Q: The target is a Planctomycetota protein, or possibly one domain of it, annotated "Signal peptide prediction". The binder is a nanobody, and both chains are numbered sequentially, without antibody numbering.

Target: MRIIRYLWASPYTALGCLVGATALATGGSGKLVDGVWEFHGGAAVRFLNRLPLPNVAAITLGHSVIGRTAQALEDTRSHERVHVRQFERWGFFMGPAYLGCSVVLWLRGRDYYRDNPFEREAYAKQ

Starting design: QVQLVETGGGLVQPGGSLKLSCAASGSISYDSRMGWYRQAPGKQRELVATMIGDRVIESEDSVKGRFTISRDNAKNTVYLQMNSLKPEDTAVYYCNALVYGMPSQNYWGQGTQVTVSS

Backbone model:
């Protein structure tokens, strides 16, 4: 049931939509694309600049995607949709699971970002 | 983290050829989107060609048949073979890498000048 998947991912979707609302209030844009809210521009750019990685183009938060530009959203869409499905499966636990995998990889001397199982799945299914 | 360095630009006569190289430093997976853009004087930057992994995803119509994008994942390098060059191809050519992830990251090189002139 689609509504159950939305509810399970809703803490992250709420954060994404909050960022999206600030984007809309500050000159950005938002659009519903295949059941996922995509936001770009405005304050969303400042949000992306605050993330601990440089040059952020887009990030998935539940059933929302925050992008720097409309082109970034388009260029990342199929990859980010795999992440949306991951949020549907893991719900509230998506953040801890992703970060936990990255910590384990880092401790093992591996690439904590590229080798993360969530990213490997997204690359395989995009 | 990731730095892109373009090489291979220069001055060529119409009908000539150039091969651009873009070496990536840092961690780029072979499934990242890499590509070439160009910006002619007084114009906006435009797409030339992109690929994900070893598949070409998009190539601008005016360069189809003349320009070929390829990559060597062992060297973290993407190439643009430019044949049958025309004066209209004169521009600064930029390398781009879109590294997918959570979050996805977008990197640009400094550009290399290509001038096609008699």
């Amino acid at each position: 049931m689609r509504i159950i998947r939305y509810l399970w991912a809703s803490p992250y979707t709420a954060l994404g939509c909050l960022v999206g609302a600030t984007a809309l209030a500050t000159g950005g844009s938002g659009k519903l694309v295949d059941g996922v809210w995509e936001f770009h521009g405005g304050a969303a750019v400042r949000f992306l600049n605050r993330l601990p990685l440089p040059n952020v183009a887009a990030i998935t938060l539940g059933h929302s995607v925050i992008g720097r530009t409309a082109q970034a959203l388009e260029d990342t869409r199929s990859h980010e949709r795999v992440h949306v499905r991951q949020f549907e499966r893991w719900g509230f636990f998506m953040g801890p699971a992703y970060l936990g995998c990255s910590v384990v990889l880092w401790l093992r001397g591996r690439d904590y970002y590229r080798d993360n199982p969530f990213e490997r799945e997204a690359y395989a299914k995009q | 983290q990731v730095q892109l360095v373009e090489t291979g630009g220069g001055l060529v006569q119409p009908g000539g050829s150039l091969k651009l190289s873009c070496a990536a430093s840092g961690s780029i997976s072979y499934d990242s989107r890499m590509g070439w853009y160009r910006q002619a004087p007084g114009k906006q930057r435009e797409l030339v060609a992109t690929m994900i992994g070893d598949r070409v995803i998009e190539s601008e119509d005016s360069v189809k048949g003349r320009f070929t994008i390829s990559r060597d994942n062992a060297k973290n390098t993407v190439y643009l073979q430019m044949n049958s060059l025309k004066p209209e191809d004169t521009a600064v050519y930029y390398c781009n890498a879109l590294v997918y992830g959570m979050p996805s990251q977008n990197y640009w090189g400094q550009g290399t000048q290509v001038t096609v002139s008699s």

How does the nanobody sit?

A: Every structure and binding outcome here is computed, and none is measured. The binder relies mostly on CDR3. Its Y100 lies against target T76, H79, Y123 and Q126, and its M102 reaches among I59, T60, H83, F87 and Y98. Binder S104 and N106 pair backbone to backbone with target N55, A57 and A58. From CDR1, D31 touches target Y123 and R33 forms a salt bridge with D75.

Q: What does P103A/N106S do in CDR3?

A: Computed binding goes up, and this variant becomes the baseline. Binder A103 gives up the proline's contacts with target L51 and L53 but keeps V56, I59 and a backbone hydrogen bond to Y113. S106 leaves target A57 while staying paired with N55. Binder M102 loses touch with I59 and gains backbone hydrogen bonds to T60 and H83. Smaller residues may let the loop settle better, though neither edit can take the credit alone.

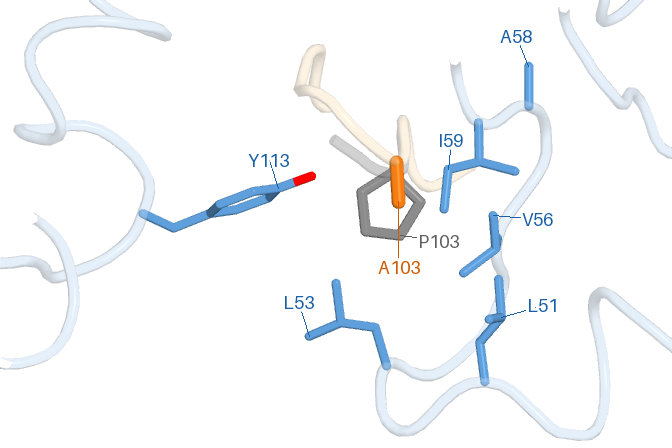
P103A beside target L51, L53, V56, I59 and Y113, with the old side chain gray, the new one orange and target residues blue. The close-ups each come from a single predicted structure, whose polar contacts are dashed; a bond that most other predictions lack is treated as absent in the text.

Q: And G101M/Y107R?

A: This is a poorer predicted binder than the baseline. Binder M101 keeps the backbone hydrogen bond to target H79 and adds contact with Y113, while R107 meets N55 as the tyrosine does. However, binder A103 loses its bond to Y113, and D31 loses a salt bridge that it makes with target R114 in the baseline. The methionine may crowd the loop, but the two edits cannot be separated here.

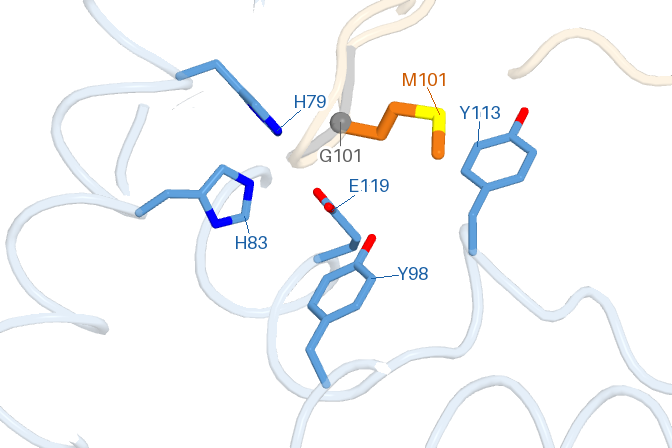
G101M among target H79, H83, Y98, Y113 and E119.

Q: What about Y107T?

A: It is predicted to be harmless, with no gain, so the baseline stays. The binder's tyrosine rests against target N55, whereas threonine hardly reaches it. That contact at the end of CDR3 appears to contribute little.

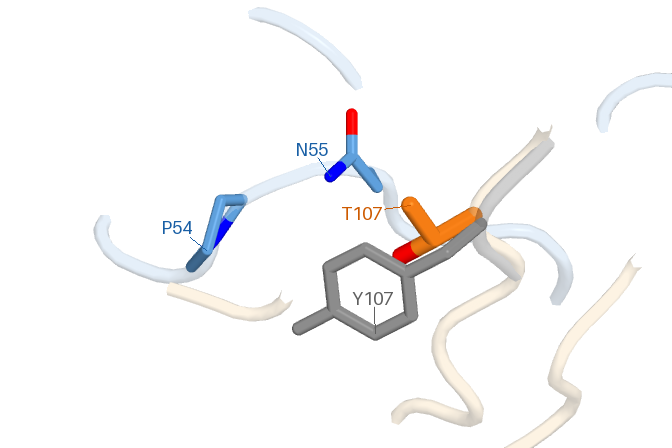
Y107T near target P54 and N55.

Q: How does D31I fare in CDR1?

A: It scores about level with the baseline and is not kept. Isoleucine loses both the salt bridge to target R114 and the contact with Y123. Its neighbors may compensate: binder Y30 now touches R114 and hydrogen-bonds to target D111, and binder S32 hydrogen-bonds to Y123.

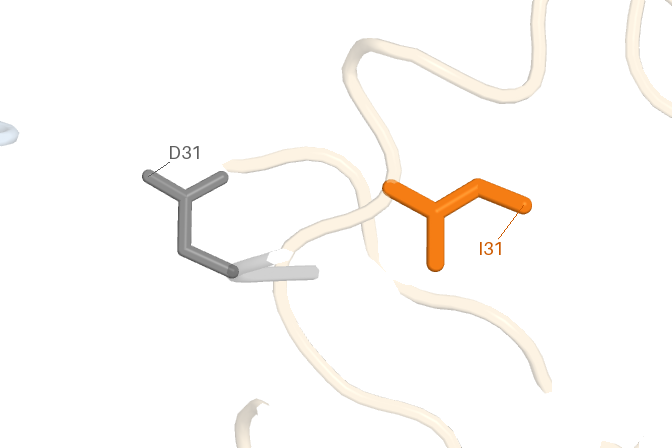
D31I with the old binder laid onto the new pose, and no target residue near enough to draw.

Q: What happens with Y100P?

A: The edit is predicted to be harmful. Proline keeps the binder's contacts with target H79 and Y123, including the backbone hydrogen bond to Y123, but no longer reaches T76 or Q126. Its small ring probably covers this helical surface less well than a broad aromatic one.

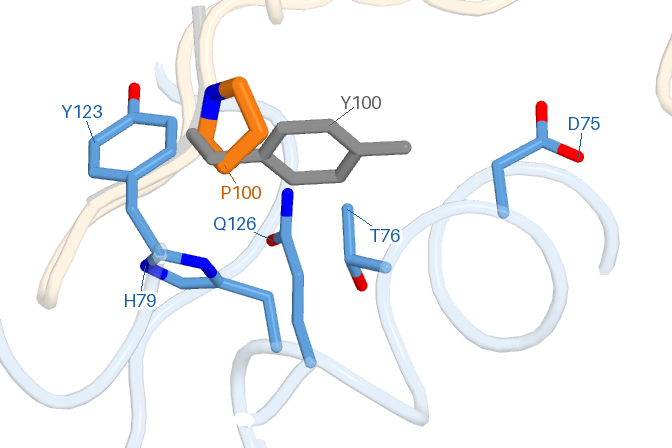
Y100P with target D75, T76, H79, Y123 and Q126.

Q: And R33G?

A: Computed binding is essentially unchanged, and the baseline stands. The binder's arginine lies against target D75 and forms a salt bridge with it, while glycine makes no lasting contact. Water competes for charged groups, which may be why this pair is worth so little.

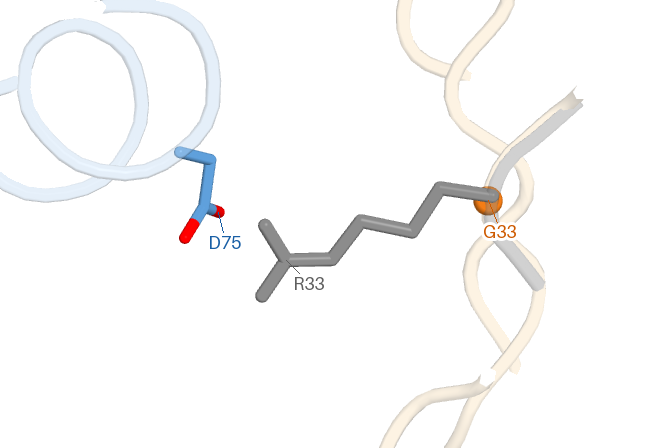
R33G beside target D75.

Q: What does G101Y do?

A: It scores below the baseline. The binder's backbone bond to target H79 survives, and the ring adds contacts with Y113 and E119, so extra contact is no guarantee of improvement. Both this tyrosine and the earlier methionine press on Y113, suggesting that the loop needs glycine's small size or backbone freedom here.

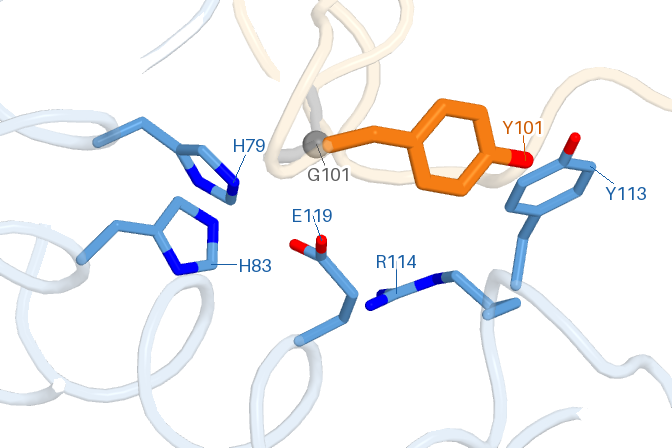
G101Y among target H79, H83, Y113, R114 and E119.

Q: How about M102F/S104V?

A: Computed binding goes down sharply. Binder F102 still meets target H83, F87 and Y98 and picks up I59, but loses T60 and its backbone bond to H83, which binder G101 now makes. V104 keeps the pairing with target A57 and A58 but has no hydroxyl to bond with E80. The binder's D31 also parts from R114, and its L98 from T76. A rigid ring may fit worse than flexible methionine, or E80 may need its polar partner, and either or both could be responsible.

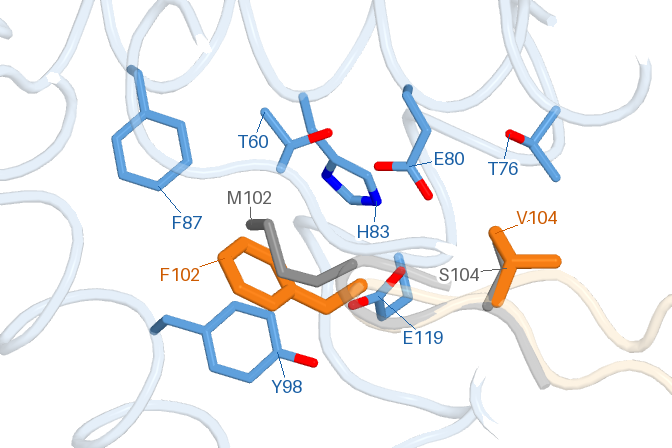
M102F/S104V with target T60, T76, E80, H83, F87, Y98 and E119.

Q: What about Y100K?

A: Lysine here makes a poorer predicted binder. Like proline, it retains target H79 and Y123 and the backbone bond, while losing T76 and Q126. Two very different replacements give the same pattern, which points to the missing aromatic ring as the likely cause.

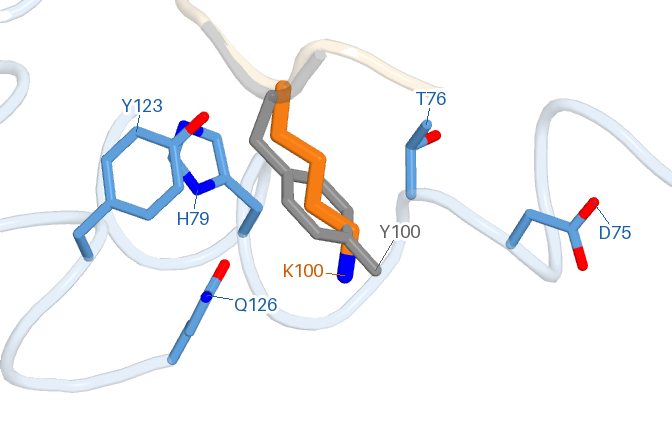
Y100K with target D75, T76, H79, Y123 and Q126.

Q: And Q105I?

A: It is predicted to be harmless but no better, so the glutamine stays. The binder loses a hydrogen bond to the backbone of target P54, keeps N55 and gains contact with V56. A little hydrophobic contact may make up for the bond.

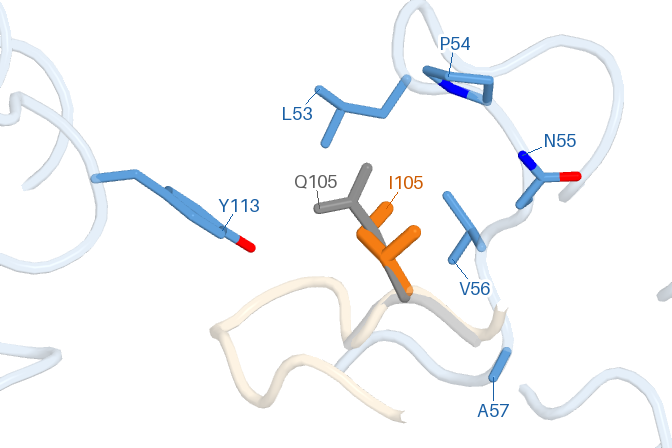
Q105I along target L53 to A57, with Y113 also drawn.

Q: What comes of V99D/Y107F?

A: The pair scores about the same as the baseline and is not carried forward. Binder V99 only grazes target Y123, whereas D99 hydrogen-bonds to it and forms a salt bridge with R114. F107 preserves the contact with N55, and binder M102 loses some contact with T60. The new polar bonds may only repay the cost of taking aspartate out of water.

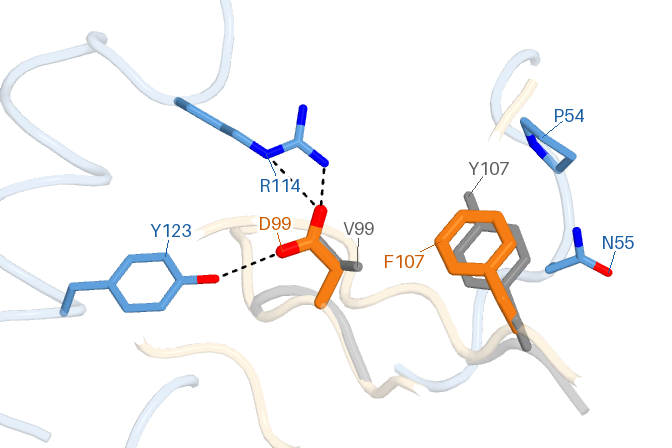
V99D/Y107F with target P54, N55, R114 and Y123.

Q: How does S104R fare?

A: It is a far poorer predicted binder, and the complex has no reliable modelled arrangement. In the baseline, the binder's serine pairs with the backbone of target A57 and A58, touches T76 and hydrogen-bonds to E80. Arginine might seem a good match for that glutamate, but there is probably no room for it between strand and helix.

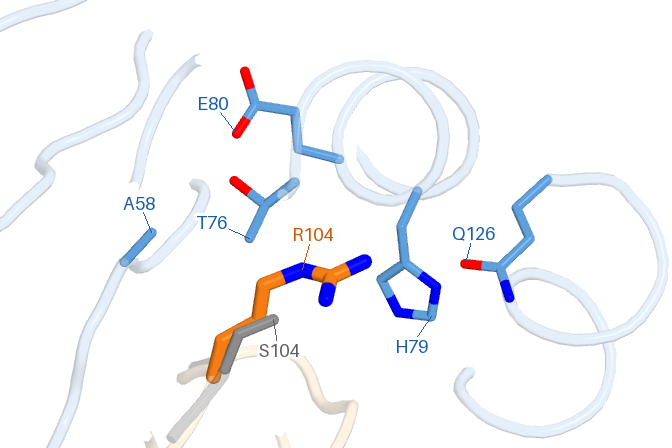
S104R with target A58, T76, H79, E80 and Q126.

Q: What does S106E do?

A: It is predicted to be helpful, and P103A/N106S with this further edit, now P103A/N106E, becomes the baseline. Binder E106 keeps the backbone pairing with target N55. Its only new feature is a negative charge near target D75, which would ordinarily be repulsive, so the contacts do not explain the gain.

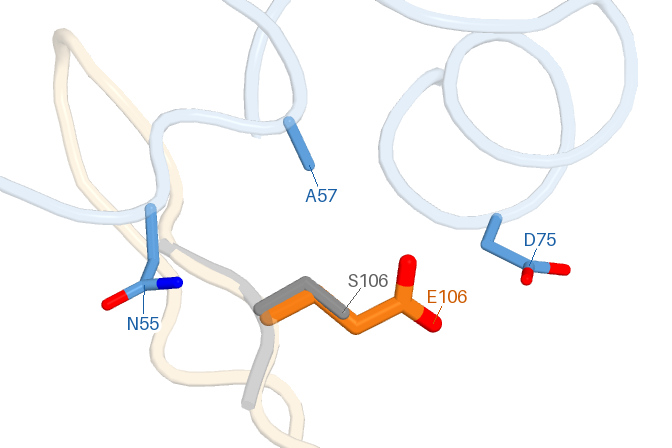
S106E near target N55, A57 and D75.

Q: And Y100F?

A: Computed binding holds steady, and the baseline keeps its tyrosine. Binder F100 retains target H79 and Y123 and the backbone bond. It loses Q126 but touches T76, which the tyrosine does not in this baseline. Set beside proline and lysine, this suggests that the ring matters while the hydroxyl and the Q126 contact are dispensable.

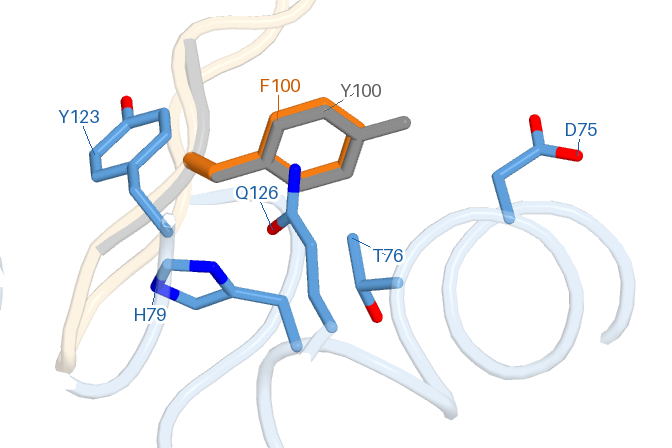
Y100F with target D75, T76, H79, Y123 and Q126.

Q: What about G101M/Q105L?

A: This variant scores far below the baseline. Binder M101 again keeps its bond to target H79 and presses on Y113, while L105 trades P54 and N55 for V56. Binder M102 and A103 both lose their backbone bonds to Y113, and M102 loses some contact with T60. Crowding at 101 would fit the other replacements of that glycine, although the leucine may share the blame.

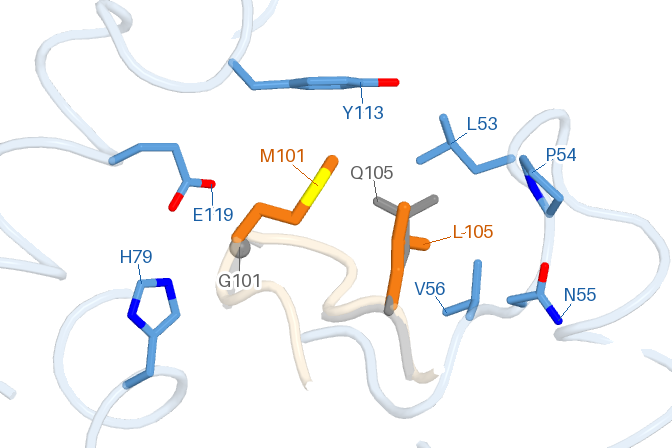
G101M/Q105L with target L53 to V56, H79, Y113 and E119.

Q: And R33M/Q105M?

A: Together they are predicted to be harmful. Binder M33 touches target D75 without a salt bridge. M105 loses the hydrogen bond to P54 but lies against P54, N55 and Y113. Elsewhere, binder Q1 leaves P54, Y100 bonds to the backbone of D75, and E106 moves away from D75 as binder E58 approaches the acidic target pair E74 and D75. That repulsion, with no arginine to offset it, may contribute. Since R33G and Q105I are each tolerated in the earlier baseline, the cause remains uncertain.

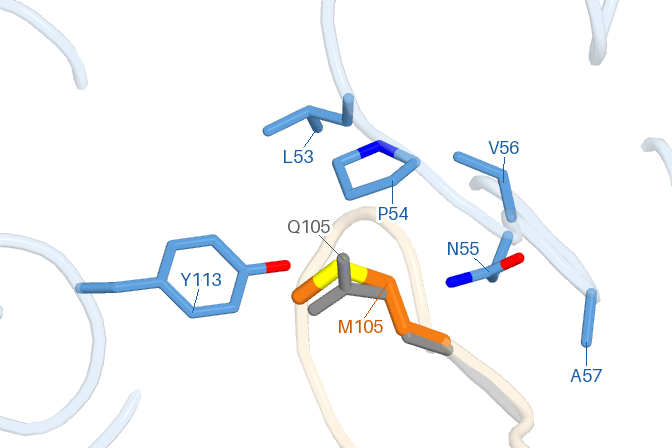
Q105M along target L53 to A57, with Y113 also drawn.

Q: Which design comes out best overall?

A: The one carrying P103A/N106E relative to the start. It is a far better predicted binder than the starting design, with moderate confidence in the modelled interface.

Final design: QVQLVETGGGLVQPGGSLKLSCAASGSISYDSRMGWYRQAPGKQRELVATMIGDRVIESEDSVKGRFTISRDNAKNTVYLQMNSLKPEDTAVYYCNALVYGMASQEYWGQGTQVTVSS

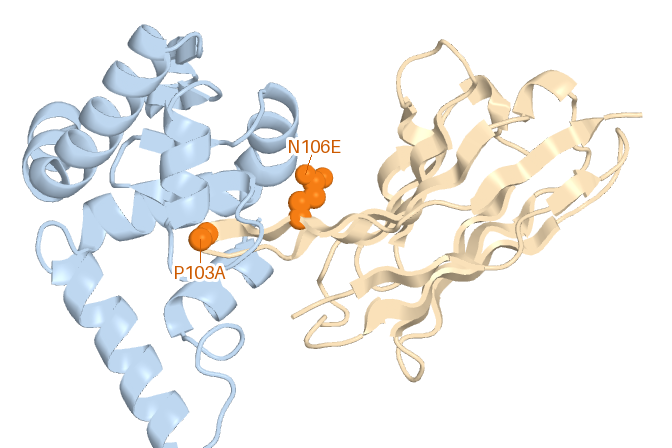
The final complex, with the target pale blue, the binder pale orange and the side chains changed by P103A/N106E as orange spheres.

Q: What does this target want from a binder?

A: The predictions favor a closely fitted CDR3, with binder positions 100 to 106 carrying the interface through many backbone hydrogen bonds. They favor tyrosine or phenylalanine at 100, against target H79 and Y123, and glycine at 101. Methionine at 102, among target H83, F87 and Y98, is worth keeping, though its only replacement comes paired with another edit. At 104 they favor serine, small and able to bond with target E80. Alanine at 103 and glutamate at 106 belong to the best combination, although the alanine's own share is unknown and the glutamate's advantage is unexplained.

Binder positions 31, 33, 99, 105 and 107 each tolerate some change, and single salt bridges appear to count for little. The predictions argue against proline or lysine at 100, bulk at 101, arginine at 104, and the pairs M102F/S104V and R33M/Q105M.